Student: The target is large ribosomal subunit protein uL23 from Candidatus Roizmanbacteria, with this sequence: MRVHNVIIKPIITEKALSQTARGLYVFEVDVKANKHMIKETIEKIFKDITVASVKTMVTHGKQKRVGRRMKTKQSPDTKKAYIYLSKGKIDIIPSSQ

The starting design is a 63-residue minibinder: GSHAREYVARNKGNIYWIYAFRERLIVFENSDEGLEQLMARKLSSAEEAERLAKEIAERIENQ

A model of the two together, with the target as the first chain:
Amino acid sequence: MRVHNVIIKPIITEKALSQTARGLYVFEVDVKANKHMIKETIEKIFKDITVASVKTMVTHGKQKRVGRRMKTKQSPDTKKAYIYLSKGKIDIIPSSQ
Amino acid sequence: GSHAREYVARNKGNIYWIYAFRERLIVFENSDEGLEQLMARKLSSAEEAERLAKEIAERIENQ
Repeated sequence: MRVHNVIIKPIITEKALSQTARGLYVFEVDVKANKHMIKETIEKIFKDITVASVKTMVTHGKQKRVGRRMKTKQSPDTKKAYIYLSKGKIDIIPSSQ
Repeated sequence: GSHAREYVARNKGNIYWIYAFRERLIVFENSDEGLEQLMARKLSSAEEAERLAKEIAERIENQ
């Protein structure tokens, strides 16, 4: 995995896809990325768009119990970015479909 | 239930996220240049989308 990637992957669920009609897009992003880095990166990756706002949410990793054994594992923290566009569209699903 | 079926493949330092969601197939590449959508297709069925997604992931891994 590349250390410098601010935008990791899209979040593709039925809810996320339905929100794209309203100009809202959801991505998993580097946990250390702030809103300014996310906006700048999105506008560099996708042409002819303008980001109006970014909201972020961190989900902390959870410890997992494994039966009667004492093994505990910590899931890594993840961060989601909720990106609202004032201009343009991000083609997660191409318009020709 | 509303989750895309996700396949992950790696090749030459790049990560590929391949999604089958309903009858749609979506492929992203995460490289030094960041995230890029390589393709998105509407197929004849969800089964076909899942089958092709798995095949693409396997081909990328074996290049």

How does it sit on the target?

Tutor: All structures and outcomes here are computed, and none has been measured experimentally. The binder lays its strands across the target. Its W17, Y19, F28 and L35 cover a patch formed by target K9, P10, I12 and F27, while its F21 rests against target T13, E14 and L17. Binder E6 and R22 form salt bridges with target K9 and E14, respectively, and binder N30 hydrogen-bonds to the target backbone. Binder R24, Q37 and A40 meet the target loop from D91 to P94.

Student: With that as the working design, what does L35V in the fourth strand do?

Tutor: Predicted binding is weaker. Leucine lies against target K9 and F27, whereas the valine design has no reliable placement. The shorter side chain may fail to reach that patch.

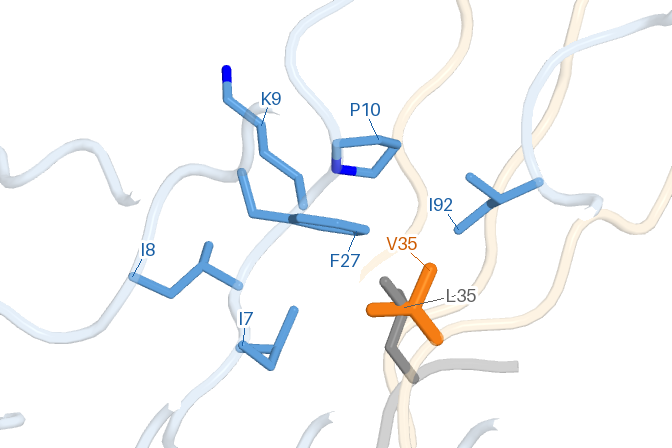
L35V near target K9, P10 and F27, with the old side chain gray, the new one orange and target residues blue. Dashes in these pictures mark polar contacts in a single prediction; a bond that most other predictions lack is treated as absent in the text.

Student: What about the loop swap D32N?

Tutor: The predicted effect is about neutral. Aspartate has no consistent partner, while asparagine's backbone hydrogen-bonds to target H4. Binder H3 and A4 also gain contacts with target T13 and I12, but these additions bring no clear benefit, so D32 stays.

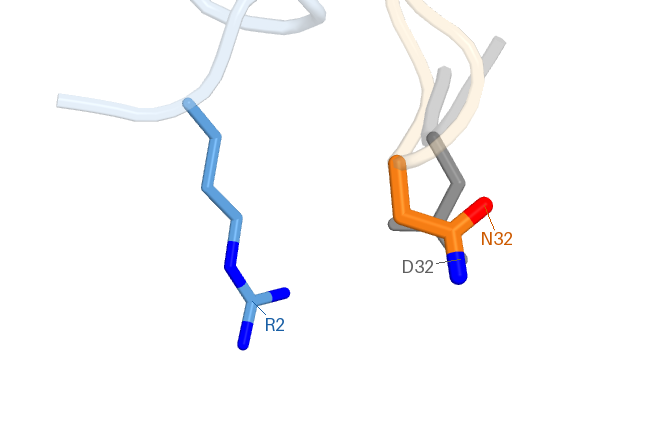
D32N beside target R2.

Student: And A4S, Y19F and N30D together?

Tutor: That design is a poorer predicted binder. Originally, A4 touches target I12, Y19 covers target P10 and I12, and N30 bonds to target N5 and the backbone of I7 and I8. The new arrangement is uncertain. Aspartate lacks asparagine's hydrogen-bond donor, which could matter, but no single swap can be blamed.

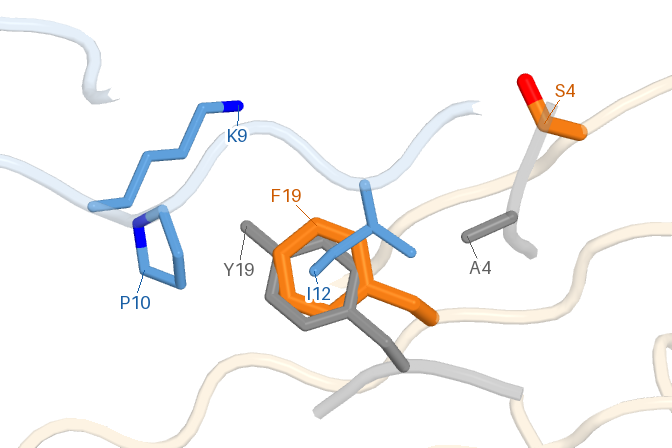
Y19F and A4S with target K9, P10 and I12.

Student: How do E6I, I15V and Y19K fare?

Tutor: They are expected to hurt, and no dependable binding mode emerges. E6I removes the charge that pairs with target K9, and Y19K puts a charge where a ring covered nonpolar target P10 and I12. Either could contribute, as could an indirect effect at binder I15, which has no regular target contact.

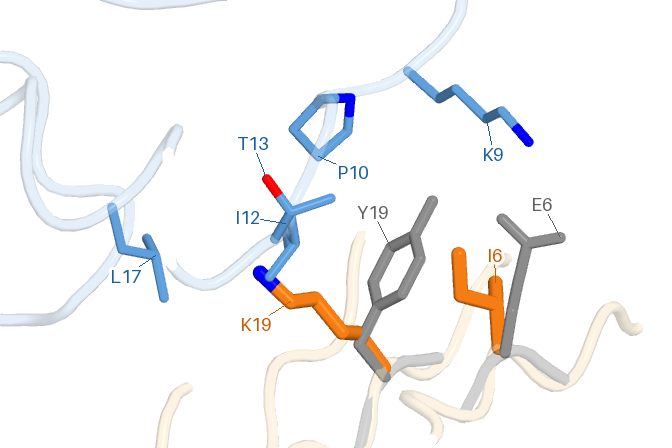
E6I and Y19K, laid onto the earlier design's pose, near target K9, P10 and I12.

Student: What happens with F21M, F28I and S31I?

Tutor: Predicted binding is essentially unchanged. Methionine still meets target T13, E14 and L17, and isoleucine still meets target P10, suggesting that other hydrophobic groups can serve. Binder S31's backbone bond to target N5 disappears, along with some neighbouring contacts, perhaps offset by gains at target I92. The start remains the working design.

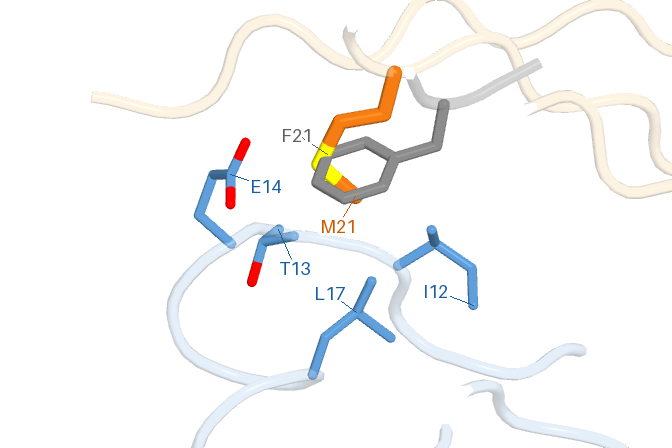
F21M with target I12, T13, E14 and L17.

Student: What does F28W in the third strand do?

Tutor: Predicted binding is much stronger, and this becomes the working design. Phenylalanine touches only target P10, while tryptophan also reaches target F46 and I92. Its larger ring system probably fills a hydrophobic space between separate stretches of the target chain. Binder H3, A4 and F21 also gain contacts around target I12 and T13.

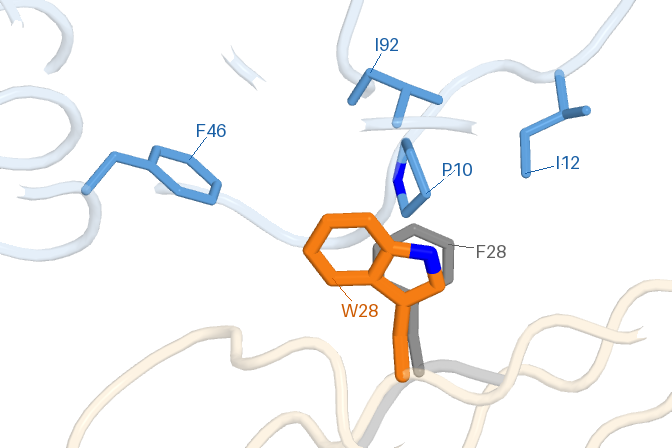
F28W among target P10, I12, F46 and I92.

Student: Suppose we add D32S, L35F and K42D.

Tutor: The predicted effect is strongly negative, with no trustworthy placement. D32 only grazes target H4, and K42 the target's tail, but L35 sits against target K9 and F27. A rigid ring may fit poorly there, although the charge changes could also matter.

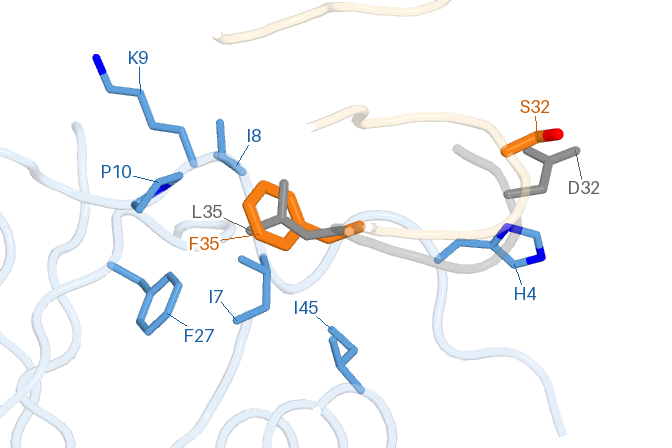
L35F and D32S near target H4, K9 and F27.

Student: What about F21R in the second strand?

Tutor: It gives a far poorer predicted binder. In the working design, F21 lies among target I12, T13, E14, L17 and I93, and with arginine the complex is unresolved. Despite the nearby glutamate, this site seems to favor a nonpolar group.

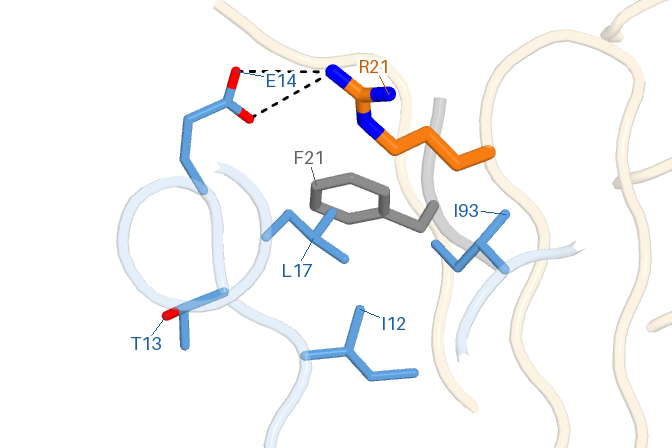
F21R with target I12, E14, L17 and I93.

Student: And F21H?

Tutor: Predicted binding is much weaker. Of phenylalanine's partners, histidine keeps only target L17, and binder S2 and A4 lose their backbone bonds to target E14 and I12. A smaller, more polar ring apparently cannot cover this surface, so F21 stays.

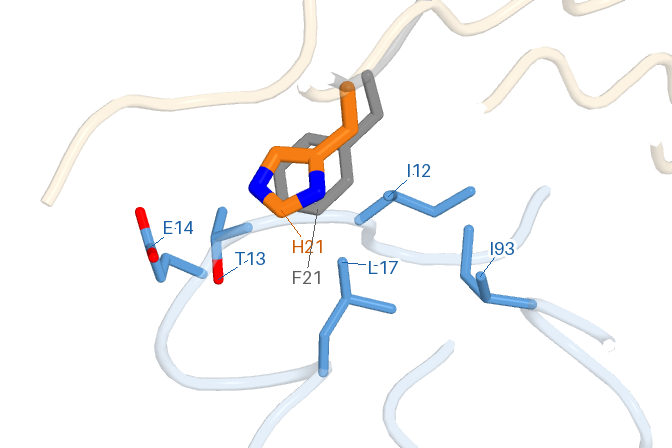
F21H with target I12, E14, L17 and I93.

Student: How does A40I in the fourth strand turn out?

Tutor: It is expected to hurt considerably. Both side chains touch target P94, and binder L35 even gains a contact with target I8, so the contacts do not explain the result. Crowding by the branched side chain is only a guess.

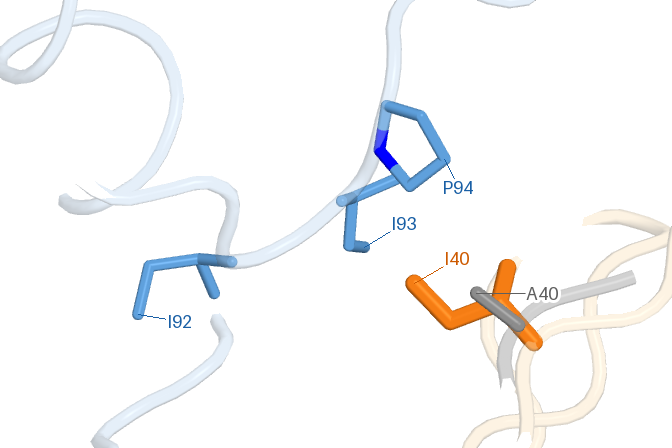
A40I beside target I92, I93 and P94.

Student: What about R22F, in the loop after the second strand?

Tutor: Predicted binding stays about level, and the swap is not kept. The salt bridge to target E14 gives way to a ring resting on that residue, while binder S2, H3 and A4 lose contacts. The charge pair therefore looks replaceable.

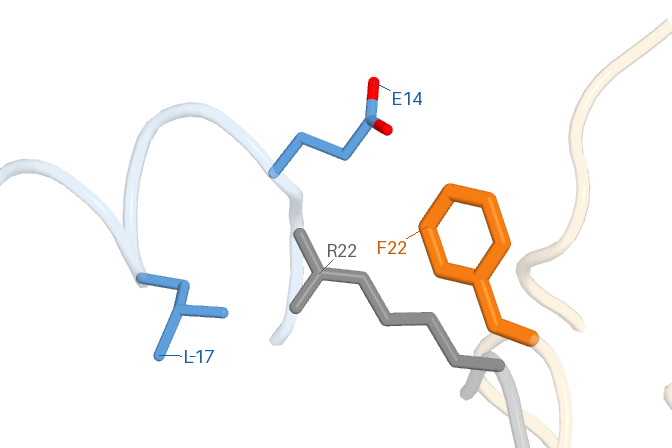
R22F near target E14 and L17.

Student: And R24Y in the third strand?

Tutor: The predicted effect is positive, so it joins W28 in the working design. Arginine hydrogen-bonds to the backbone of target S96, whereas tyrosine lies against target I93 and P94. An aromatic face plausibly suits that nonpolar stretch of loop better than a charged group does.

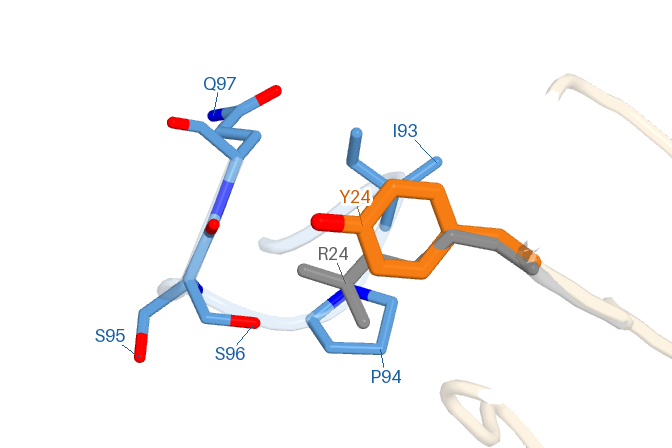
R24Y along the target stretch from I93 to Q97.

Student: What do K12R, Q37P and I56Y do together?

Tutor: They make a better predicted binder, and all three enter the working design. Binder position 37 trades hydrogen bonds to the backbone of target D91 and I92 for a proline against target P94. Binder I26 also gains target I12, and W28 gains target F27. Binder positions 12, in a loop, and 56, in the helix, have no lasting target contact before or after. Improved nonpolar fit is a reasonable reading, but the proline's share is not isolated.

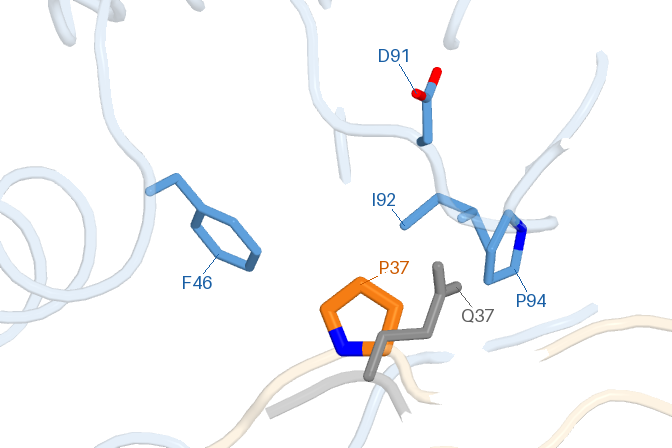
Q37P with target F46, D91, I92 and P94.

Student: How about Y19V, N30D and R41K?

Tutor: Predicted binding is far weaker, and the binder's position becomes uncertain. In the working design, Y19 covers target P10 and I12 and bonds to the P10 backbone, N30 bonds to the backbone of target H4, I7 and I8, and R41 has no regular partner. Losing the tyrosine's reach or the asparagine's donor could each be costly, and this design cannot separate them.

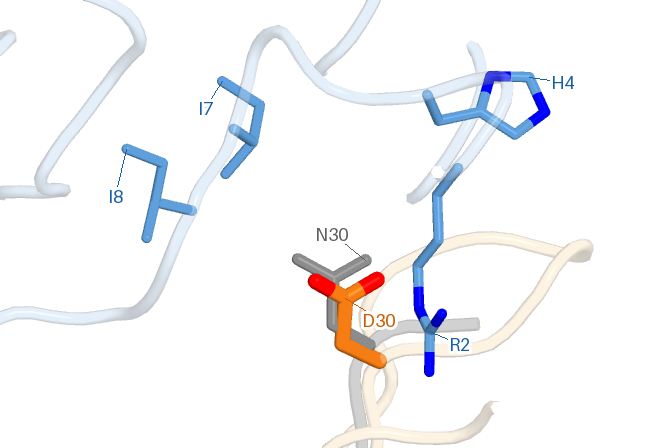
N30D near target R2, H4, I7 and I8.

Student: What follows from F21I, E33F and L35K?

Tutor: These swaps are expected to hurt greatly, leaving no convincing arrangement. E33 only brushes target V3, but L35 nestles among target I8, K9, P10 and F27, where lysine would bring like charges together. Isoleucine may also cover target I12 through L17 less well than F21 does. Their individual effects are unknown.

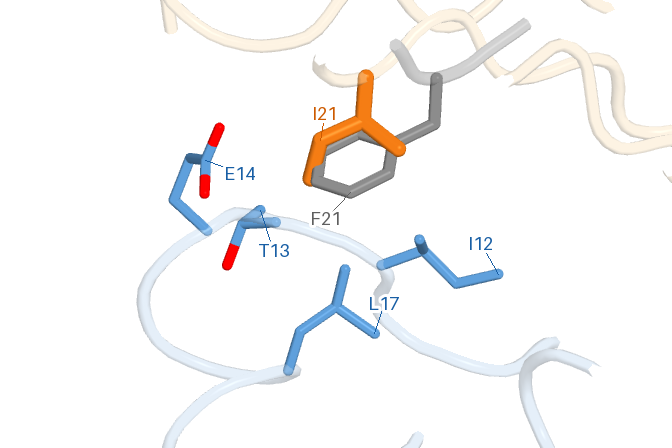
F21I with target I12, T13, E14 and L17.

Student: What if the working design takes W28F?

Tutor: The predicted effect is negative, so tryptophan stays. It contacts target P10, F27, F46 and I92 and hydrogen-bonds to the I92 backbone, while phenylalanine retains only P10. This suggests that tryptophan's size, and perhaps its ring NH, still matters alongside the later swaps.

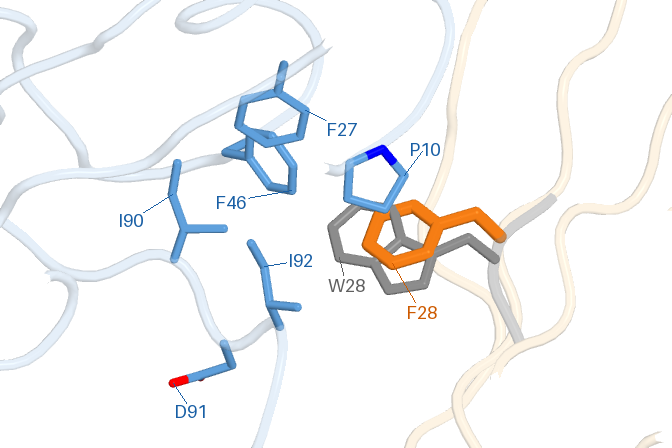
W28F among target P10, F27, F46 and I92.

Student: Which design is best overall?

Tutor: The one carrying K12R, R24Y, F28W, Q37P and I56Y. It is a far better predicted binder than the start, with a confidently modelled interface: GSHAREYVARNRGNIYWIYAFREYLIVWENSDEGLEPLMARKLSSAEEAERLAKEYAERIENQ

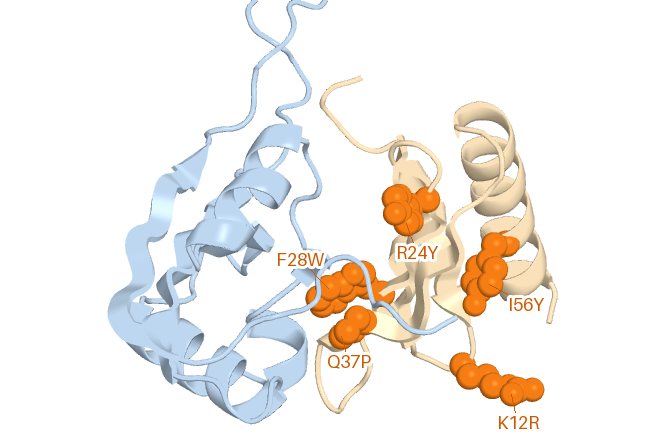
The whole final complex, with the target pale blue, the binder pale orange and side chains that differ from the start as orange spheres.

Student: So what does this target want from a binder?

Tutor: The predictions favor a sheet with a broad hydrophobic face. The clearest preferences are tryptophan at binder position 28, spanning target P10, F46 and I92, and tyrosine at 24, against target I93. Binder position 21 suits phenylalanine, with methionine tolerated in one combination, while 35 suits leucine and 40 a small alanine. Binder Y19 and N30, which bond to the target backbone, E6, which pairs with target K9, and P37 also look worth keeping, though their support comes only from grouped swaps. The predictions argue against arginine or histidine at 21, shortening 35 to valine, enlarging 40 to isoleucine, and shrinking the ring at 28.